# Editing an antibody Fv against shikimate kinase

The surface this antibody covered on shikimate kinase was mostly helical and highly charged, with arginines and acidic residues surrounding a few nonpolar side chains. Every structure described here, and every gain, loss or tie in binding, was a computational estimate rather than a measurement.

Target: MPSNPRGGTSALARKPLALLGFMGSGKTVVGALVAARAGARFHDLDLMIEQEAGMTIADIFATRTEAAFRALEKELLPKALTPGSVVALGGGTLIDDANWRLVATQSMTVYLEVPFQAMWGRVHAQSGRPLIAGRSRDEIEALFERRRPRYEESSCRVDGDRPAEVVAAEVMRLWCG

Starting Fv: VH: EVQLVESGGGLIQPGGSLRLSCVVSGFTFSRYMMSWIRQAPGKGLEWVSVIFRSGRAIYADSVKGRFTISRDSSQNTLYLQMNSLRAEDTAVYYCAREADYLDAWGQGTLVTVSS VL: DIQMTQSPSPLSASVGDRVTITCQASQDVGFELNWYQQKPGKAPKLLIHDGYVLHAGVPSRFSGSGSGTDFTFTISSLQPEDIATYYCQQDFYLPVTFGGGTKVEIK

Predicted structure:
Amino acid sequence: MPSNPRGGTSALARKPLALLGFMGSGKTVVGALVAARAGARFHDLDLMIEQEAGMTIADIFATRTEAAFRALEKELLPKALTPGSVVALGGGTLIDDANWRLVATQSMTVYLEVPFQAMWGRVHAQSGRPLIAGRSRDEIEALFERRRPRYEESSCRVDGDRPAEVVAAEVMRLWCG
Amino acid sequence: EVQLVESGGGLIQPGGSLRLSCVVSGFTFSRYMMSWIRQAPGKGLEWVSVIFRSGRAIYADSVKGRFTISRDSSQNTLYLQMNSLRAEDTAVYYCAREADYLDAWGQGTLVTVSS
Amino acid sequence: DIQMTQSPSPLSASVGDRVTITCQASQDVGFELNWYQQKPGKAPKLLIHDGYVLHAGVPSRFSGSGSGTDFTFTISSLQPEDIATYYCQQDFYLPVTFGGGTKVEIK
């Protein structure tokens, strides 16, 4: 046989897909769409942390510490990065260089790139959320600008300022061929 | 390797002007926001200004209206134009690359404002 | 502006001692608190970011903890090369602000 028609690898041997991006980039929506279309598992790291702790992330910070939250995050990250899965990472997960190295070596990283103006419109219109409450637009823009260089180290970048279905289709082509 | 090198400091009288330069290498300058931080002799650190990748800038109240931060990505250079200098502007001025934190700093350039 | 109050300042300790520096913010800064080391005549160097995350290449004897308004920086076993001034810095609000510094000396 000129090649092994059943291969030594399958779709399940494919590196996990890790979606990166700032709040409002659509990581969760796009990740869920890609996973559904690929017949793949979807892991949301923040939800995995809440399930392990038995409480919300807000409650973890209120009753334990941020150090406890980050320890759970570091513990669970490898478990999210299973072959053939789609992984949505938390906004602060990749601040830790060891976490970044793990993700970069074990997964296909895709940055869902959304300009600040578009991100602000998405987040501001939807939430009135605690992340924005008490902070100025300038402060949120500074946070956005601080995070971008790490996201831009991703293997691939995708224009995330489009309908989620269009973004998911492009991510599918990059990941699944 | 990441390098930041400040220049343009010196002795100036109150009311004078200076332009500081910071030449960078070892990273893609256009991908980072950049800051100026200063340290008065024997004192602590004070943030002066930040410039976003877009060119939009934010200033400390103590320098607003007198200082202008700018960048020229084609020359890998950050600038600080300092006008209407006062004695309290006397400090070592550092440029720094800002990602999630100030992870790379220059060695600083001394500005002395004295009559 | 957010005021950052460090204590003690200055601090003297012996080689091998556990050294603790505290930093108090005038308002809740979440977890957005960084620690820098500055040796005489040198630029500051990042040691710890986001309250407790050790920056790459920094020895494990350095650690940080805390959140909100109260933060702690610890050197578990002081070494001669740790003679420096240590600064906390918040970056949750603009302008970013630094503590007054803690000069650590060896007895």

Numbering runs sequentially along each chain, not by an antibody scheme. Binder residues are marked HC (heavy chain) or LC (light chain), and unmarked residues belong to the target. Each mutant was built on and compared with the reference, the best design up to that point.

## LC V53N + D91V

After LC V53N + D91V, the binder was predicted to hold the target more tightly than the starting design did. In CDR-L2, LC V53 had rested against D96, whereas asparagine lay against D97 and hydrogen-bonded to its backbone. In CDR-L3, LC V91 kept the aspartate's packing and backbone hydrogen bond with R146.

Elsewhere, LC H49 gained a hydrogen bond to D97, LC E32 a salt bridge with R135, and LC F31 packing against R70. The added polar pairings plausibly helped, though neither edit was tested alone. This mutant became the reference.

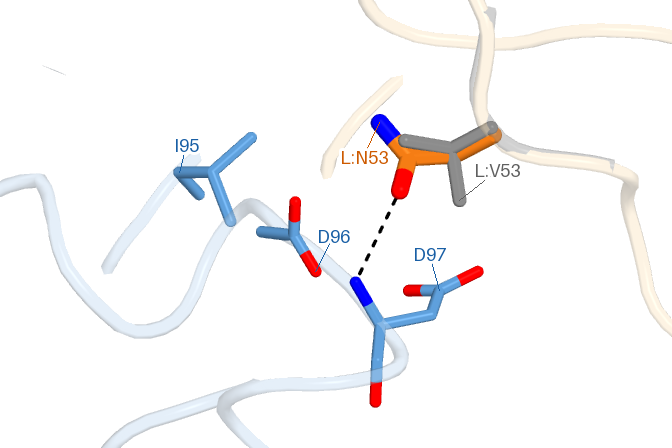
LC V53N near I95, D96 and D97, with the old binder laid onto the new pose, the old side chain gray, the new one orange and target residues blue. These views use one predicted model apiece and draw its polar contacts as dashes; only those that persist from model to model count as bonds in the text.

## HC Y32I + LC G30P + LC D50I

Against the reference, HC Y32I + LC G30P + LC D50I was computed to be strongly negative for binding. In CDR-H1, isoleucine lost the contact HC Y32 had made with P149. LC position 30 still only grazed E66, and LC I50 packed against I95 as aspartate had. Both hydrogen bonds to D97 disappeared, which may have mattered, but the blame could not be assigned to one edit.

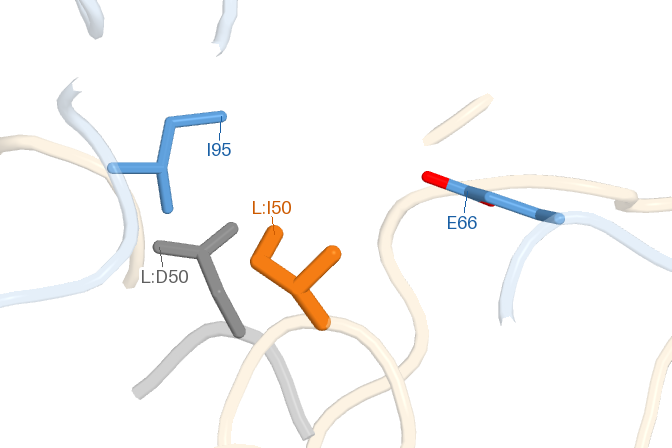
LC D50I, shown with E66 and I95.

## HC R31Y + LC F92N

With HC R31Y + LC F92N, predicted binding was greatly diminished. HC R31 in CDR-H1 had formed a salt bridge with E152 and a backbone hydrogen bond to R148, despite the nearby positive charges of R148 and R157. Tyrosine kept neither bond and hardly reached E152. LC N92, like the phenylalanine before it, packed against and hydrogen-bonded to R135. The clearer contact loss was on the HC, although either edit could have been responsible.

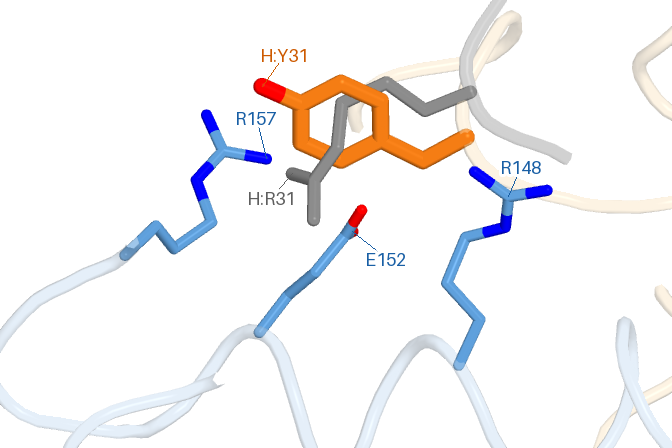
HC R31Y, shown with R148, E152 and R157.

## LC Y52F

Edited by LC Y52F, the binder was expected to bind less strongly. This CDR-L2 tyrosine had packed against D96 and hydrogen-bonded to it. Without the hydroxyl, the ring lay against A67 and R70 instead, and both hydrogen bonds to D97 were lost. A new salt bridge between HC D100 and R147 did not compensate. The hydroxyl probably helped hold the loop against the two target aspartates.

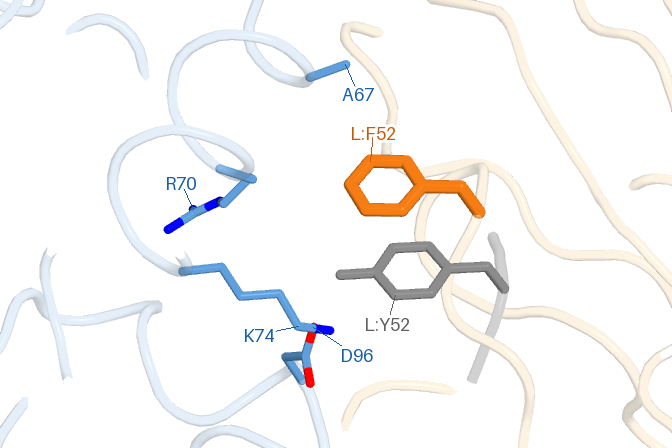
LC Y52F, shown with A67, R70, K74 and D96.

## HC Y32F + LC N53R + LC F92M

The prediction marked HC Y32F + LC N53R + LC F92M as sharply affinity-lowering. HC F32 kept the P149 contact and LC M92 kept the R135 contacts. LC R53 traded the D97 backbone bond for a salt bridge with D96, but also sat near the like-charged R70. LC H49 and LC Y52 lost their hydrogen bonds too, suggesting that one new ion pair was poor compensation for the surrounding network.

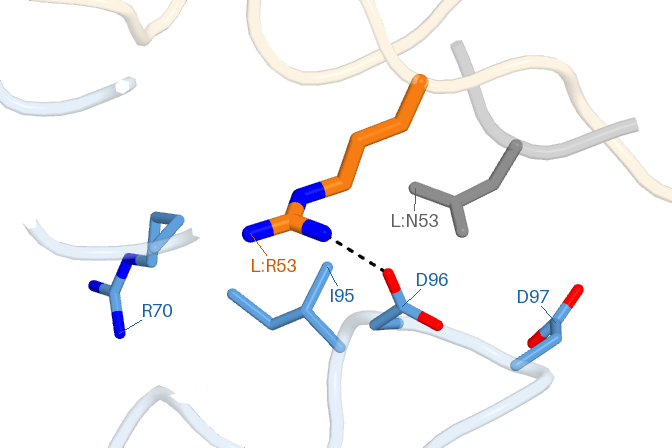
LC N53R, shown with R70, I95, D96 and D97.

## HC D100Y

For HC D100Y, modelled binding was about steady. The CDR-H3 aspartate had packed against R146, and the larger tyrosine also reached I95, R147 and R150. Covering more surface brought no clear benefit, and the reference stayed.

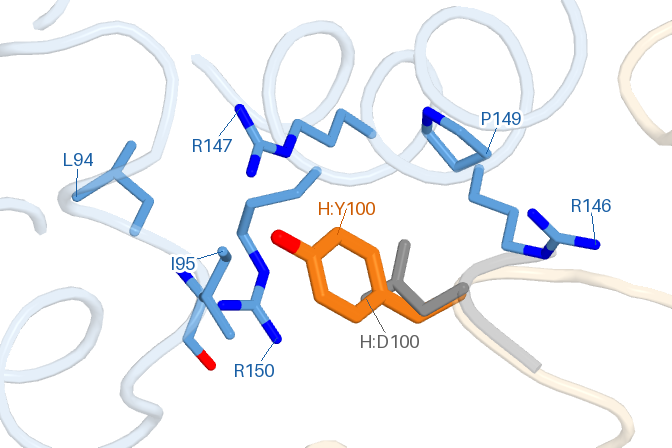
HC D100Y, shown with I95, R146, R147 and R150.

## LC L94F

After LC L94F, the binder held the target more tightly than the reference in the prediction. Phenylalanine kept this CDR-L3 position's packing against D138 and E139 and its backbone hydrogen bond to E139, while extending to A142. The ring likely gained by covering alanine's small nonpolar side chain. The edit was carried forward.

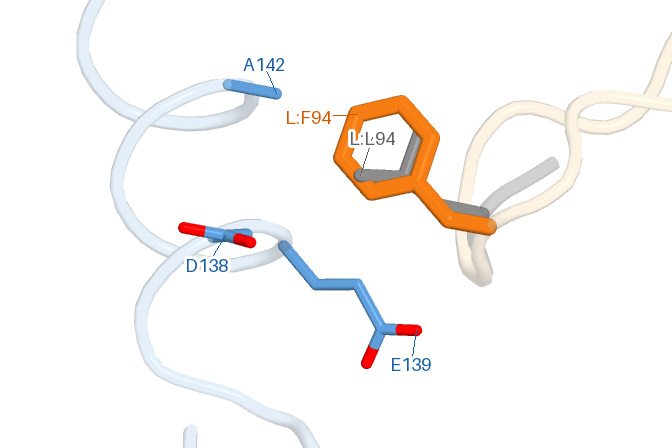
LC L94F, shown with D138, E139 and A142.

## HC R31Q + LC L54S + LC Y93R

Computed against the new reference, HC R31Q + LC L54S + LC Y93R was roughly flat for binding. HC Q31 kept the backbone bond to R148, shedding both the E152 salt bridge and the nearby charge repulsion. LC position 54 remained marginal to D97. LC R93 added a salt bridge with E139, which tyrosine had only packed against, and a hydrogen bond to the G134 backbone. Meanwhile, HC R56 lost its salt bridge with E141. Gains and losses may have cancelled, and the edits were dropped.

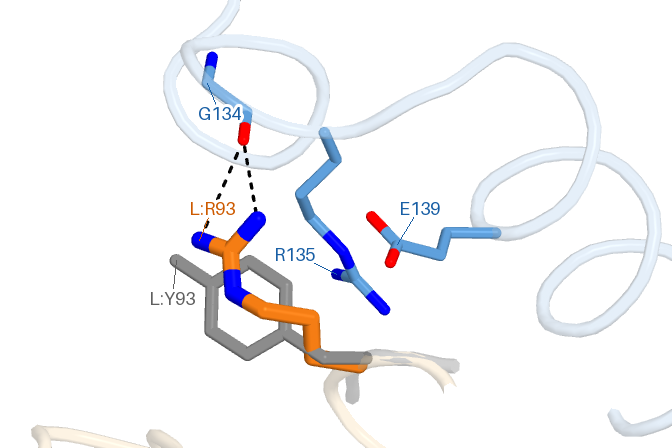
LC Y93R, shown with G134, R135 and E139.

## HC D100Y with LC F94 in place

When HC D100Y was examined on this reference, predicted binding was essentially unaffected. Here the aspartate had no consistent target contact, while tyrosine packed against I95, R146 and R147. The added packing again earned it no place in the reference.

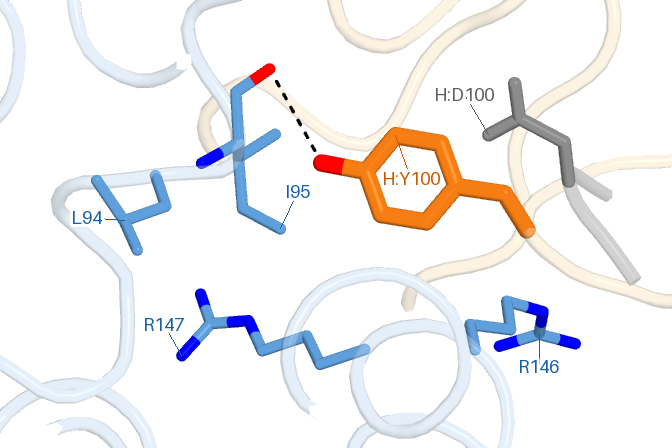
HC D100Y, shown with I95, R146 and R147.

## LC H49F + Y52Q + Y93K

With LC H49F + Y52Q + Y93K, the binder was expected to bind less strongly. Framework position LC 49 only brushed I95 and D97 with either side chain. LC K93 kept the packing against E139 and added a hydrogen bond to the G134 backbone. LC Q52, however, lost tyrosine's packing and hydrogen bond with D96. Together with LC Y52F, this suggested that the position needed both ring and hydroxyl.

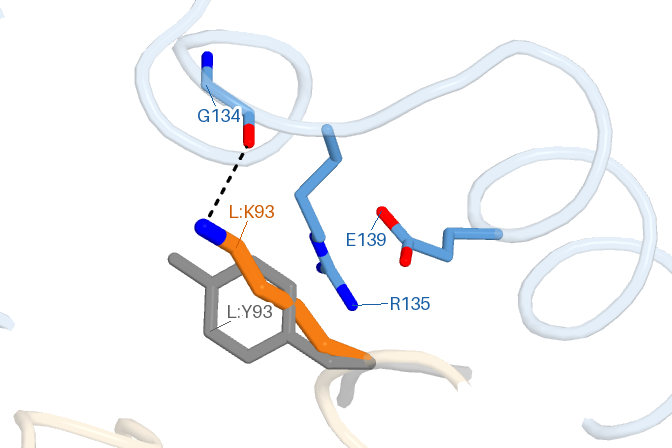
LC Y93K, shown with G134, R135 and E139.

## LC V91Y + F92E + F94H

LC V91Y + F92E + F94H was predicted to be strongly affinity-lowering. LC Y91 preserved the R146 contacts. LC E92 formed a salt bridge with R135, but LC E32 lost its own, and both glutamates sat near the acidic E66. LC H94 gained a hydrogen bond to R146 while giving up the D138 packing and the backbone bond to E139. Crowded negative charge and a poorer fit at LC 94 were both plausible causes.

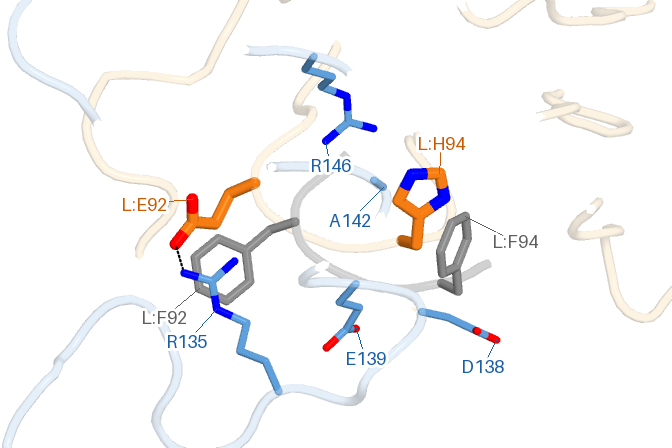
LC F94H and LC F92E, shown with R135, D138, E139, A142 and R146.

## HC I58V + LC F92K + LC Y93H

For HC I58V + LC F92K + LC Y93H, computed binding was higher. HC V58 in CDR-H2 still packed against D138. LC K92 kept the packing and backbone bond with R135, despite their like charges. LC H93 added a hydrogen bond to E139 while retaining the packing there. That bond may have helped, but no mutant isolated it. All three edits entered the reference.

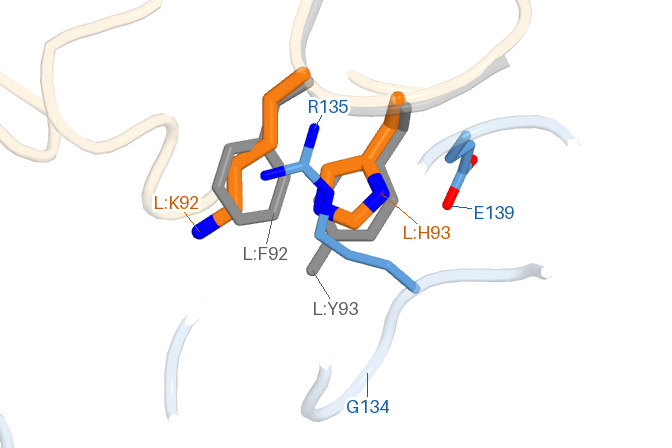
LC F92K and LC Y93H, shown with G134, R135 and E139.

## LC E32Y

After LC E32Y, the modelled grip on the target was looser than the reference's. This CDR-L1 glutamate had formed salt bridges with both R135 and R146. Tyrosine packed against R135 and L143 instead, and LC K92 lost its backbone bond to R135. Although HC D100 picked up a salt bridge with R146, the two arginines apparently preferred a carboxylate between them.

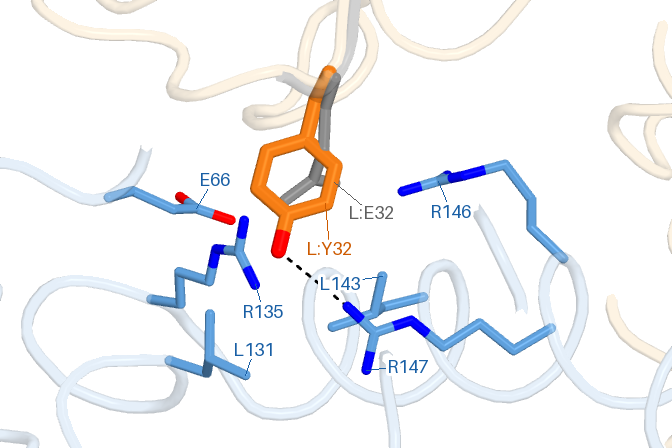
LC E32Y, shown with R135, L143 and R146.

## LC N53Y

Compared with the reference, LC N53Y was computed as negative for binding. Tyrosine packed against I95 and D96, abandoning asparagine's packing and hydrogen bond with D97. Across the interface, HC R31 lost its bonds to R148 and E152, with HC R53 taking over the latter. As with valine and arginine at LC 53, the missing bond to the D97 backbone was a plausible weakness.

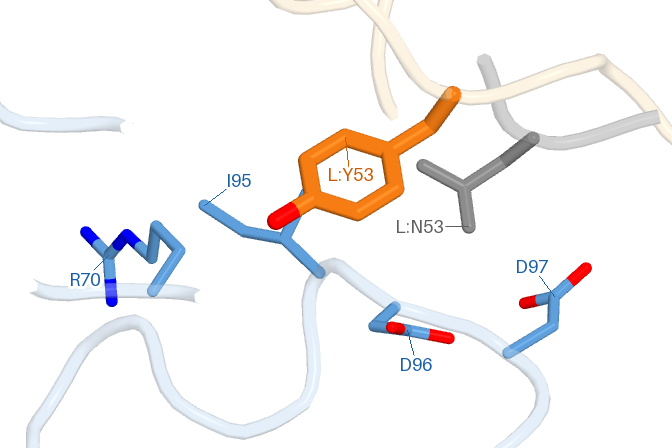
LC N53Y, shown with R70, I95, D96 and D97.

## HC M33K + V58Y

Under HC M33K + V58Y, predicted binding was much diminished. HC M33 in CDR-H1 had packed against A142, E145 and R146. Lysine kept only the E145 packing and brought positive charge close to R146. HC Y58 scarcely touched D138, where valine had packed. CDR-H3 also suffered, with HC Y101 losing its bond to the P149 backbone and its packing against R150. Either edit could have unsettled the HC.

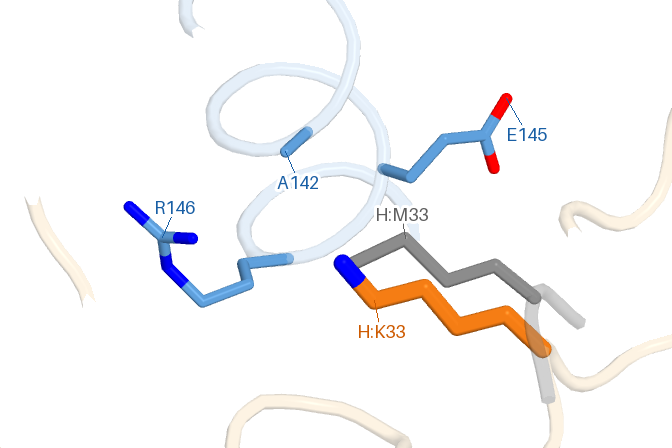
HC M33K, shown with A142, E145 and R146.

## LC D50N

Given LC D50N, the binder was expected to bind less strongly. Both side chains packed against I95, so the local contacts did not explain the result. Elsewhere, HC R31 lost its backbone bond to R148 and HC D100 its packing against R146, while new bonds formed from HC R53 to E152 and from LC N53 to the I95 backbone.

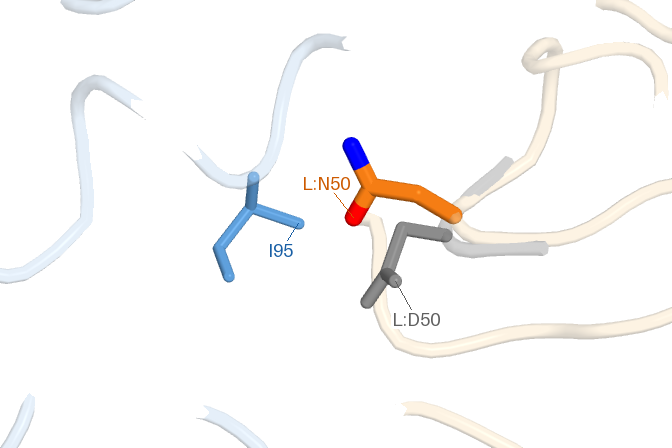
LC D50N, shown with I95.

## The resulting design and what the target favored

The best design carried HC I58V and LC V53N + D91V + F92K + Y93H + L94F. It was predicted to bind far better than the start, with a confidently modelled interface.

Final Fv: VH: EVQLVESGGGLIQPGGSLRLSCVVSGFTFSRYMMSWIRQAPGKGLEWVSVIFRSGRAVYADSVKGRFTISRDSSQNTLYLQMNSLRAEDTAVYYCAREADYLDAWGQGTLVTVSS VL: DIQMTQSPSPLSASVGDRVTITCQASQDVGFELNWYQQKPGKAPKLLIHDGYNLHAGVPSRFSGSGSGTDFTFTISSLQPEDIATYYCQQVKHFPVTFGGGTKVEIK

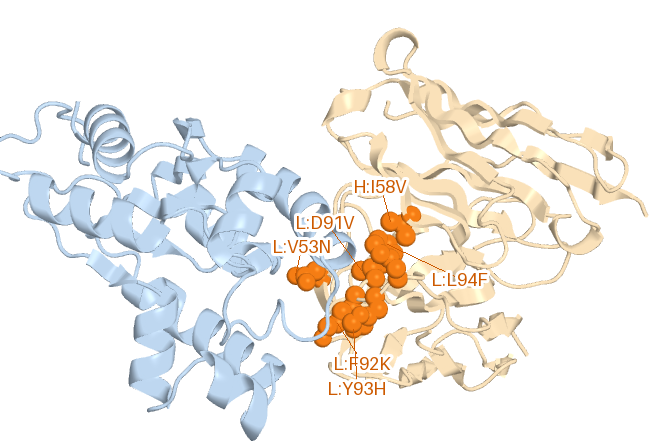
The whole final complex, with the target pale blue, the binder pale orange and the side chains that differ from the start as orange spheres.

The predictions favored precise hydrogen bonding at D96 and D97, from tyrosine at LC 52 and asparagine at LC 53, supported by LC H49. They favored glutamate at LC 32 between R135 and R146, phenylalanine at LC 94 over D138, E139 and A142, and, for unclear reasons, aspartate at LC 50. LC V91, LC K92, LC H93 and HC V58 were favored only as parts of combinations.

On the HC side, the modelled interface rested on HC M33 and HC F52 packing around A142, HC Y101 along P149, R150 and E153, and HC R31, HC R53 and HC R56 pairing with acidic residues.

The predictions argued against disturbing the D96 and D97 network or replacing the LC 32 carboxylate with a ring. More tentatively, they disfavored positive charge at HC 33 or LC 53 and extra negative charge near E66. Added bulk alone, as at HC 100, brought no predicted gain.